# Varying a minibinder against a bacterial PIN domain protein

A phenylalanine on one of the target's helices marks this site, offering an aromatic surface among nonpolar and charged neighbors. The target is a bacterial PIN domain-containing protein, possibly just one domain of it, and the binder is a helical minibinder of 89 residues. All structures and outcomes here are computed predictions of the interface, and none has been checked by experiment.

Target sequence: MRVIFDANIYISAFVIPGSLAEKVILKILRENYTLFISKEIIDEILSVLSKKFDYHKEILSRTALFLTEIAEIIHSNKKINILQDEADNKIIECAILAKANMIVSGDKELLSLREYEGIRIITLREFLEST

Starting binder: GEAEAAREFDRELRAFIRSFKKQLEGQVEEGFSAAQLEKRYRYFAGLEYMLAVRFAKKNGISEEAALRVYRRVFAENAEDFERIFEAAR

The two are predicted to dock like this:
Amino acid sequence: MRVIFDANIYISAFVIPGSLAEKVILKILRENYTLFISKEIIDEILSVLSKKFDYHKEILSRTALFLTEIAEIIHSNKKINILQDEADNKIIECAILAKANMIVSGDKELLSLREYEGIRIITLREFLEST
Amino acid sequence: GEAEAAREFDRELRAFIRSFKKQLEGQVEEGFSAAQLEKRYRYFAGLEYMLAVRFAKKNGISEEAALRVYRRVFAENAEDFERIFEAAR
């Protein structure tokens, strides 16, 4: 199974111990999934951690190494403009290039699509309950 | 085997902890508060926990074996981290 996570899953997992997002990441690490992430998504995660959570460059560097360890990196060269939120469009761009089976997200705009080009968009709980 | 993989994870984790302790010590000198350093420590420990789970899966060893290393190495370094936090108080 080829999977993309919304950027907020990573941010929530890193800053909130015991969160639903942390459980989602642990499921990926314990089971036979292939997680994909783009450089653009990594840059967004690091920007939020720096600007909103006041983490310093050393923590950000460790976070980047963690992401590259657990996920395969996709270099996005395709622009998608189907949603108002540019960050959400970047998630879909990555998913298309990765030939993903699903996107996991808590974002209402992404979830409202339900499916895009054969890629399912599901909640964190739906992912945790899947087998 | 499993014992050799666990020793490898032990060596890697100790190296990361040494580097991280140096980073926190530098942040004490920069004037960061104990609360800021404790928050960074919890973040770091959380990432290393997930990396232990990843290491076990990747190397085909039991998760318990990797987490035993994780818990032992963090326990052995607990006093060093407490000294760092106290220095920032």

That phenylalanine is target F66. The binder's second helix lies across it, reaching from target Y55 at one end to target R30 at the other. Each step makes replacements in the template, the best binder so far, and they carry forward only where stated.

1. K39Q+L51R changes helix 2, where K39 hydrogen-bonds to the target's F53 backbone and leans on its Y55, and L51 rests on target F66. The pair ranks better and becomes the template. Q39 only grazes Y55, while R51 keeps F66 and takes over salt bridging to target E69 from binder R54 and K58. Arginine's long stem and charged tip plausibly suit this spot, though neither replacement is tested alone.

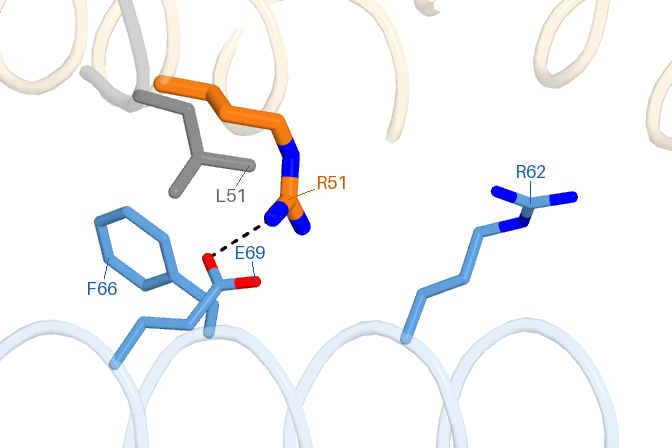
L51R beside target R62, F66 and E69, with the old side chain gray, the new one orange and target residues blue. Here and below, any dashes link polar atoms that lie close in one sampled model; the text follows the consensus of the predictions, so the two can differ.

2. Y43M replaces a helix 2 tyrosine that nestles among target F14, L49, Y55 and I59 and hydrogen-bonds to T63. The change is predicted to diminish binding. M43 reaches only target V15 and Y55, suggesting that in this template a flexible chain stands in poorly for the ring and its hydroxyl.

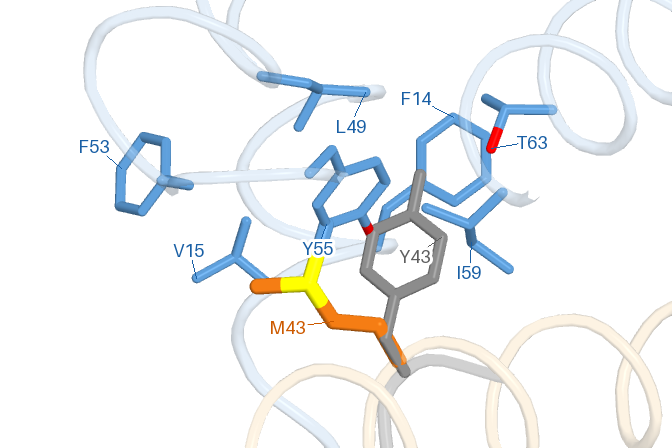
Y43M among target F14, V15, L49, Y55, I59 and T63.

3. Y43W puts a larger ring in place of the same tyrosine, with its nonpolar contacts and bond to target T63. It ranks worse. W43 lies against target D54 and Y55, having lost F14, L49, I59 and T63, so being aromatic seems insufficient without the matching shape.

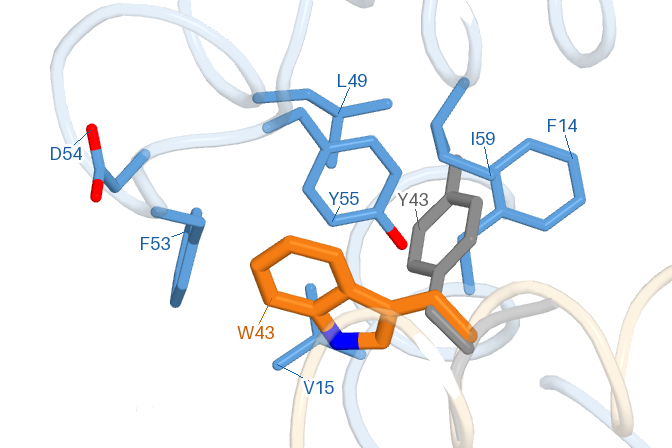
Y43W with target F14, L49, D54, Y55 and I59.

4. Q39V removes the glutamine that brushes target Y55. The variant ranks below the template. Valine actually makes fuller contact with Y55, so the contacts do not explain the result; its low helix propensity may contribute.

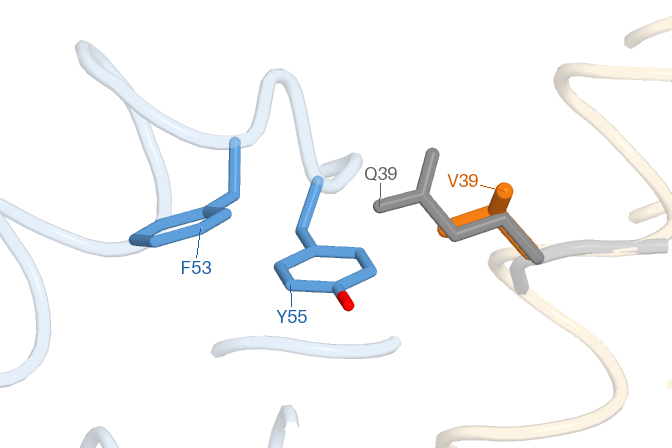
Q39V near target F53 and Y55.

5. Y43I+R51M replaces both the tyrosine bonded to target T63 and the arginine spanning target F66 and E69. Together they are predicted to diminish binding. I43 retains only target Y55, and M51 touches target R62 and F66 but cannot form a salt bridge. Either loss could be responsible.

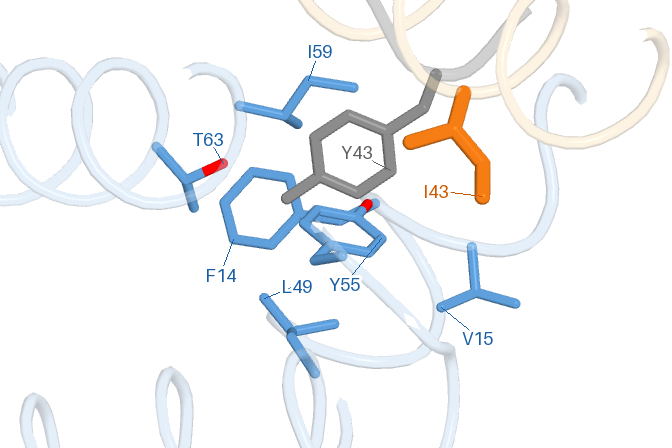
Y43I among target F14, L49, Y55, I59 and T63.

6. F16W+E63F alters F16 in helix 1, which lies against target R62, and E63 in helix 3, which pairs with target R30. This design ranks far worse. W16 touches target R62 and L65, while F63 meets R30 without a complementary charge. The lost salt bridge is a plausible cause, but so is tryptophan's bulk.

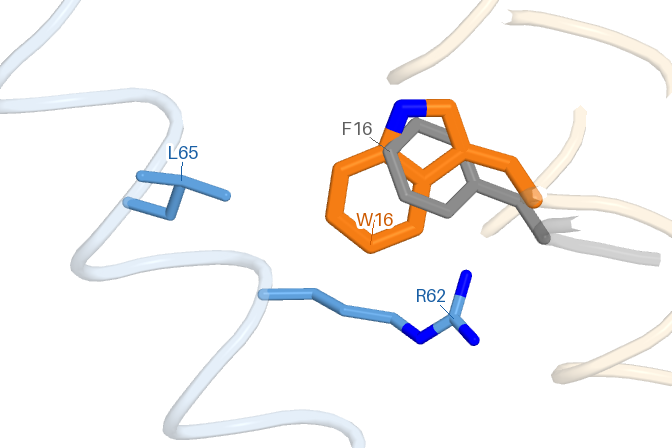
F16W beside target R62 and L65.

7. Q39K+R40Q changes the glutamine skimming target Y55 and an arginine that bonds to the target's D54 backbone and touches its Y55 and I59. The combination is predicted to boost binding and is carried forward. K39 regains its starting contacts with target F53 and Y55, Q40 keeps only I59, and binder S19 and F20 engage target R62 as binder F16 moves to target L65. Lysine's restored backbone bond may help, though its share is not isolated.

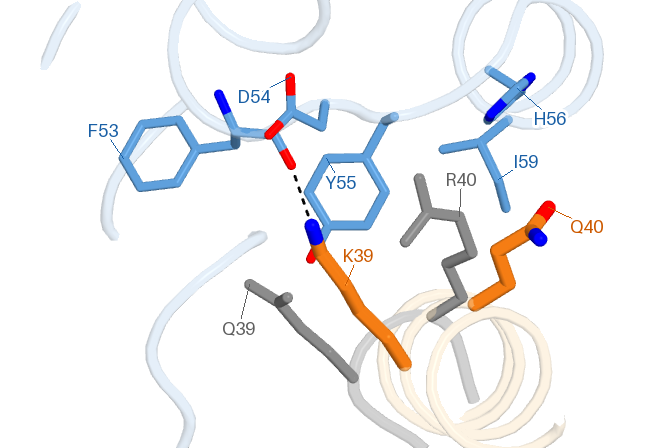
Q39K+R40Q with target F53, D54, Y55, H56 and I59.

8. K39T+F44A shortens the lysine on target F53 and Y55, along with a helix 2 phenylalanine that just reaches target R62. The result ranks worse. T39 and A44 make only glancing contact with target Y55 and I59, respectively, and binder S19 lets go of R62. Threonine is probably too short for the F53 bond, although removing the ring may also matter.

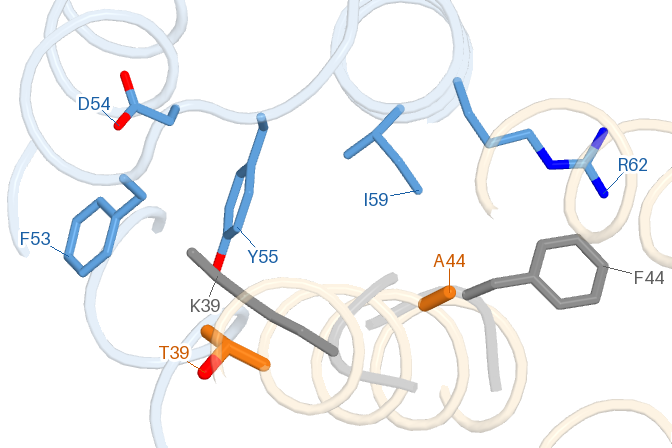
K39T+F44A with target F53, Y55, I59 and R62.

9. F32R+Y49R exchanges a loop residue resting on target H56 and a helix 2 residue resting on target L26. Predicted binding diminishes. R32 forms a salt bridge and a backbone hydrogen bond with target D54, and R49 pairs with target E22. Such charge pairs compete with water and may not repay the lost aromatic packing.

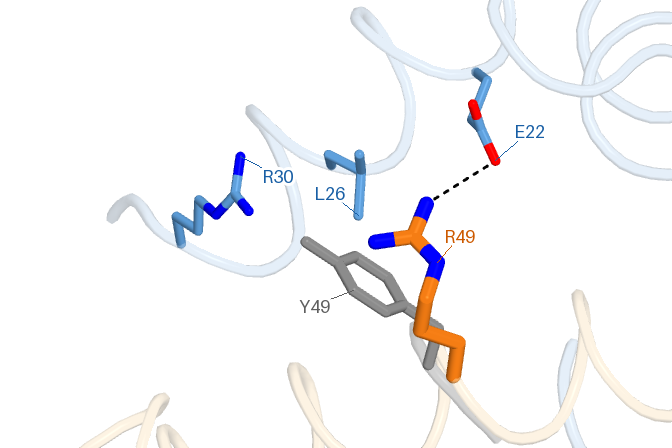
Y49R near target E22, L26 and R30.

10. K39Q+K57R edits both ends of helix 2: K39 meets target F53 and Y55, while K57 lies along target L29, R30 and E31 and hydrogen-bonds to N32. The pair ranks worse. Q39 keeps Y55 and R57 keeps R30 and E31, but the bonds to F53 and N32 disappear, a possible cost in this template.

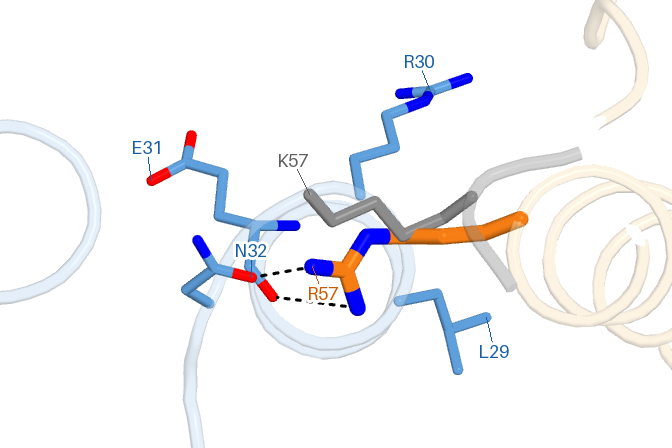
K57R beside target L29, R30, E31 and N32.

11. Q27K+F44Q replaces a helix 1 glutamine bonded to target E58 and the phenylalanine at the fringe of target R62. The ranking is about level, and the template stays. K27 pairs with E58 and touches target H56, and Q44 meets target I59. These gains may be offset by binder S19 losing its bonds to R62.

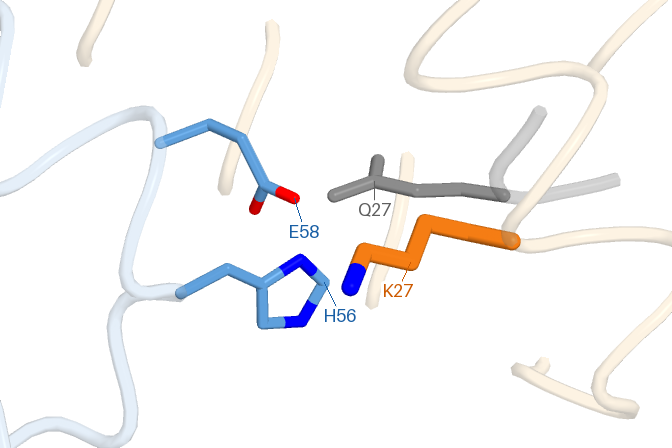
Q27K with target H56 and E58.

12. F16R puts a charged side chain where phenylalanine now touches target L65. It ranks better and joins the template. R16 only brushes target R62, so direct contacts do not account for the gain. One possibility is that this edge of the interface prefers a polar residue.

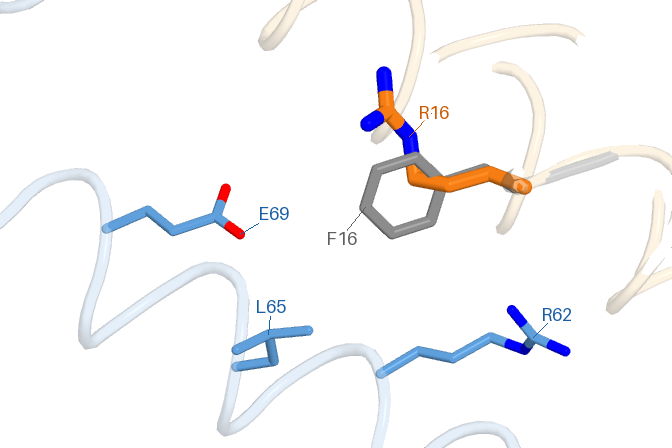
F16R near target R62, L65 and E69.

13. Q36S+Y43M changes a helix 2 glutamine that grazes target H56 and the tyrosine seated by target F14, L49 and T63. Predicted binding is essentially unchanged, and neither replacement is kept. S36 has no lasting contact, but M43 now reaches target F14, Y55 and I59, while binder L47 covers T63. This fuller fit may explain the contrast with step 2, whether it stems from Q36S or the altered template.

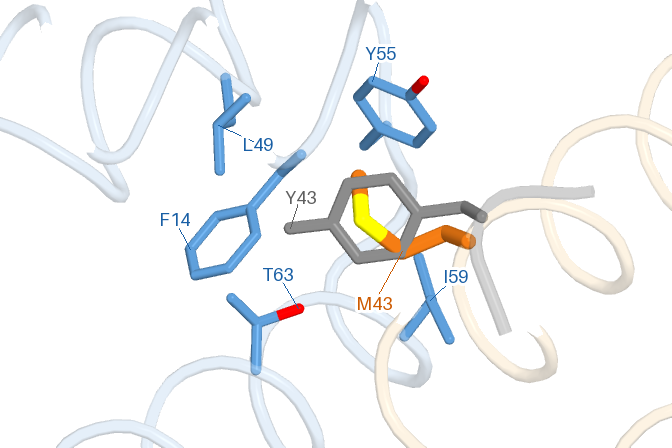
Y43M among target F14, L49, Y55, I59 and T63.

14. K39Q+K57R returns on the template carrying R16, again replacing the lysines bonded to target F53 and N32. This time it ranks about the same and is set aside. Q39 rests on target Y55, and R57 touches target R30 and E31 while bonding to the E31 backbone. That bond, absent in step 10, may compensate for those lost.

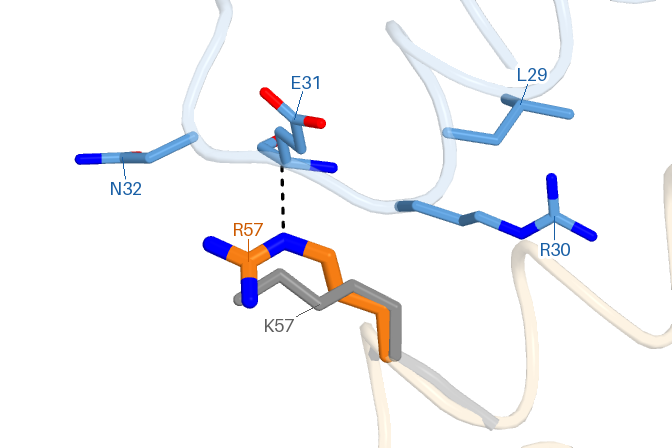
K57R with target L29, R30, E31 and N32.

15. M50N replaces a methionine in the middle of helix 2, surrounded by target A13, F14, I25, L29 and F66. It is predicted to diminish binding sharply. The variant cannot be placed reliably on the target, so it has no new contacts to interpret. A short polar amide probably leaves this hydrophobic pocket unfilled and is costly to bury.

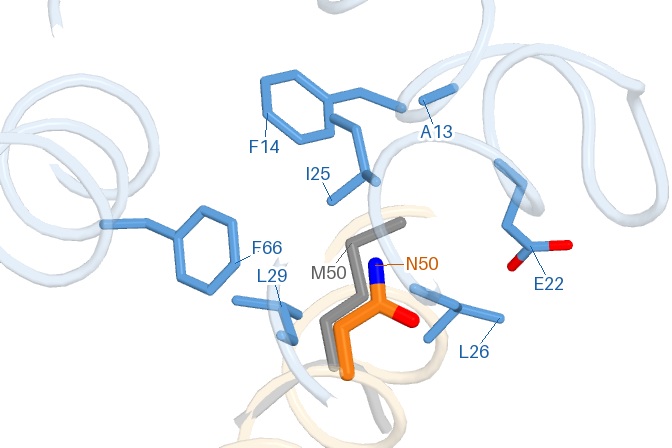
M50N, laid onto the template's pose, among target A13, F14, I25, L29 and F66.

16. Y43N+M50I changes that pocket methionine together with the tyrosine bonded to target T63. The variant ranks far worse. N43 retains only target I59, and I50 touches target L26 and F66 while missing A13, F14, I25 and L29. Thinner packing in both places likely contributes.

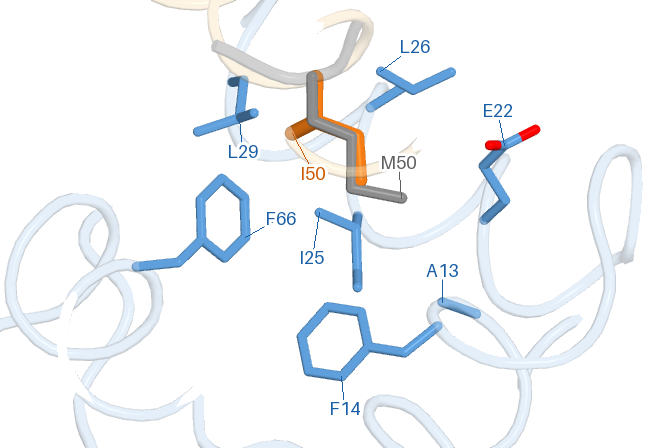
M50I with target A13, F14, I25, L26, L29 and F66.

17. L47F+M50Y enlarges a helix 2 leucine touching target F14, R62 and F66, and the methionine in the adjoining pocket. The ranking hardly moves, so the template is retained. F47 meets target F14, T63 and F66. Y50 keeps most of methionine's partners, adds target E22 and L26, and bonds to the target's A13 backbone. The region seems to accept larger rings that preserve its packing.

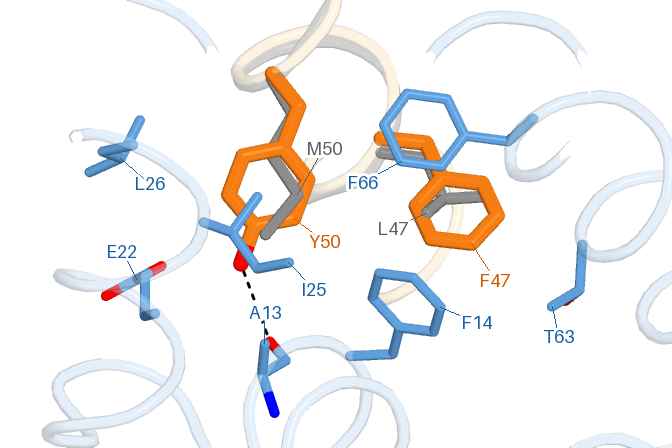
L47F+M50Y among target A13, F14, E22, I25, L26, T63 and F66.

18. M50V+E63D shortens the pocket methionine and the glutamate paired with target R30. The design ranks worse. D63 preserves the salt bridge, whereas V50 reaches only target L26 and F66. An underfilled pocket is the likelier cause, though the replacements are not separated.

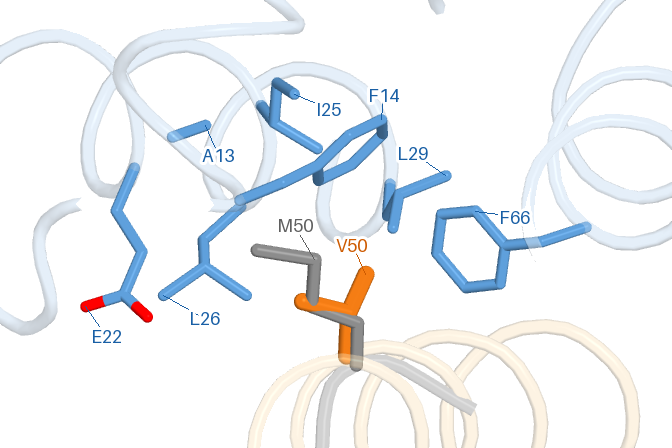
M50V with target A13, F14, I25, L26, L29 and F66.

The best design overall is the template from step 12, which carries F16R+R40Q+L51R relative to the start. It ranks far better than the starting binder, and its interface is predicted with confidence.

Final binder: GEAEAAREFDRELRARIRSFKKQLEGQVEEGFSAAQLEKQYRYFAGLEYMRAVRFAKKNGISEEAALRVYRRVFAENAEDFERIFEAAR

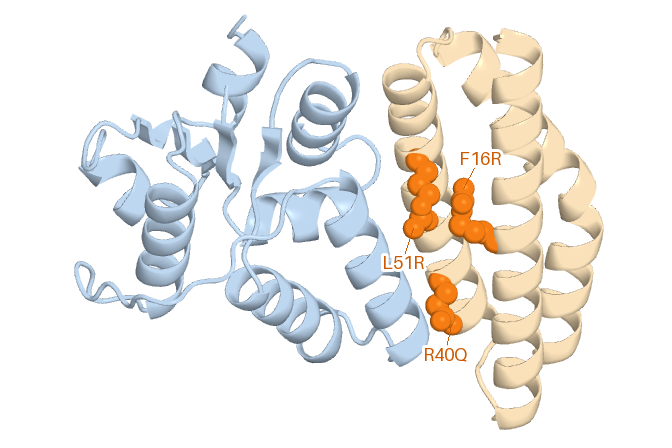
The final complex, with the target pale blue, the binder pale orange and the side chains of F16R+R40Q+L51R as orange spheres.

The predictions favor a binder whose second helix fills the nonpolar surface around target F14 and F66. Binder position 50 needs a long, largely hydrophobic side chain: methionine serves with leucine at 47, and tyrosine is tolerated alongside phenylalanine there. Position 43 favors tyrosine, which combines packing with a bond to target T63; methionine keeps pace in only one setting.

Around this core, the favored binder has arginine at 51 for target F66 and E69, and an acidic residue at 63 for target R30. It also has glutamine at 40 and hydrogen-bonding lysines at 39 and 57, though the lysines' value depends on context. These preferences rest mostly on paired replacements, whereas arginine at 16 outranks phenylalanine on its own.

The predictions argue against short polar or beta-branched residues at 43 and 50, tryptophan at 43 and valine at 39. They also disfavor the combination F16W+E63F, and trading the aromatic contacts at 32 and 49 together for salt bridges.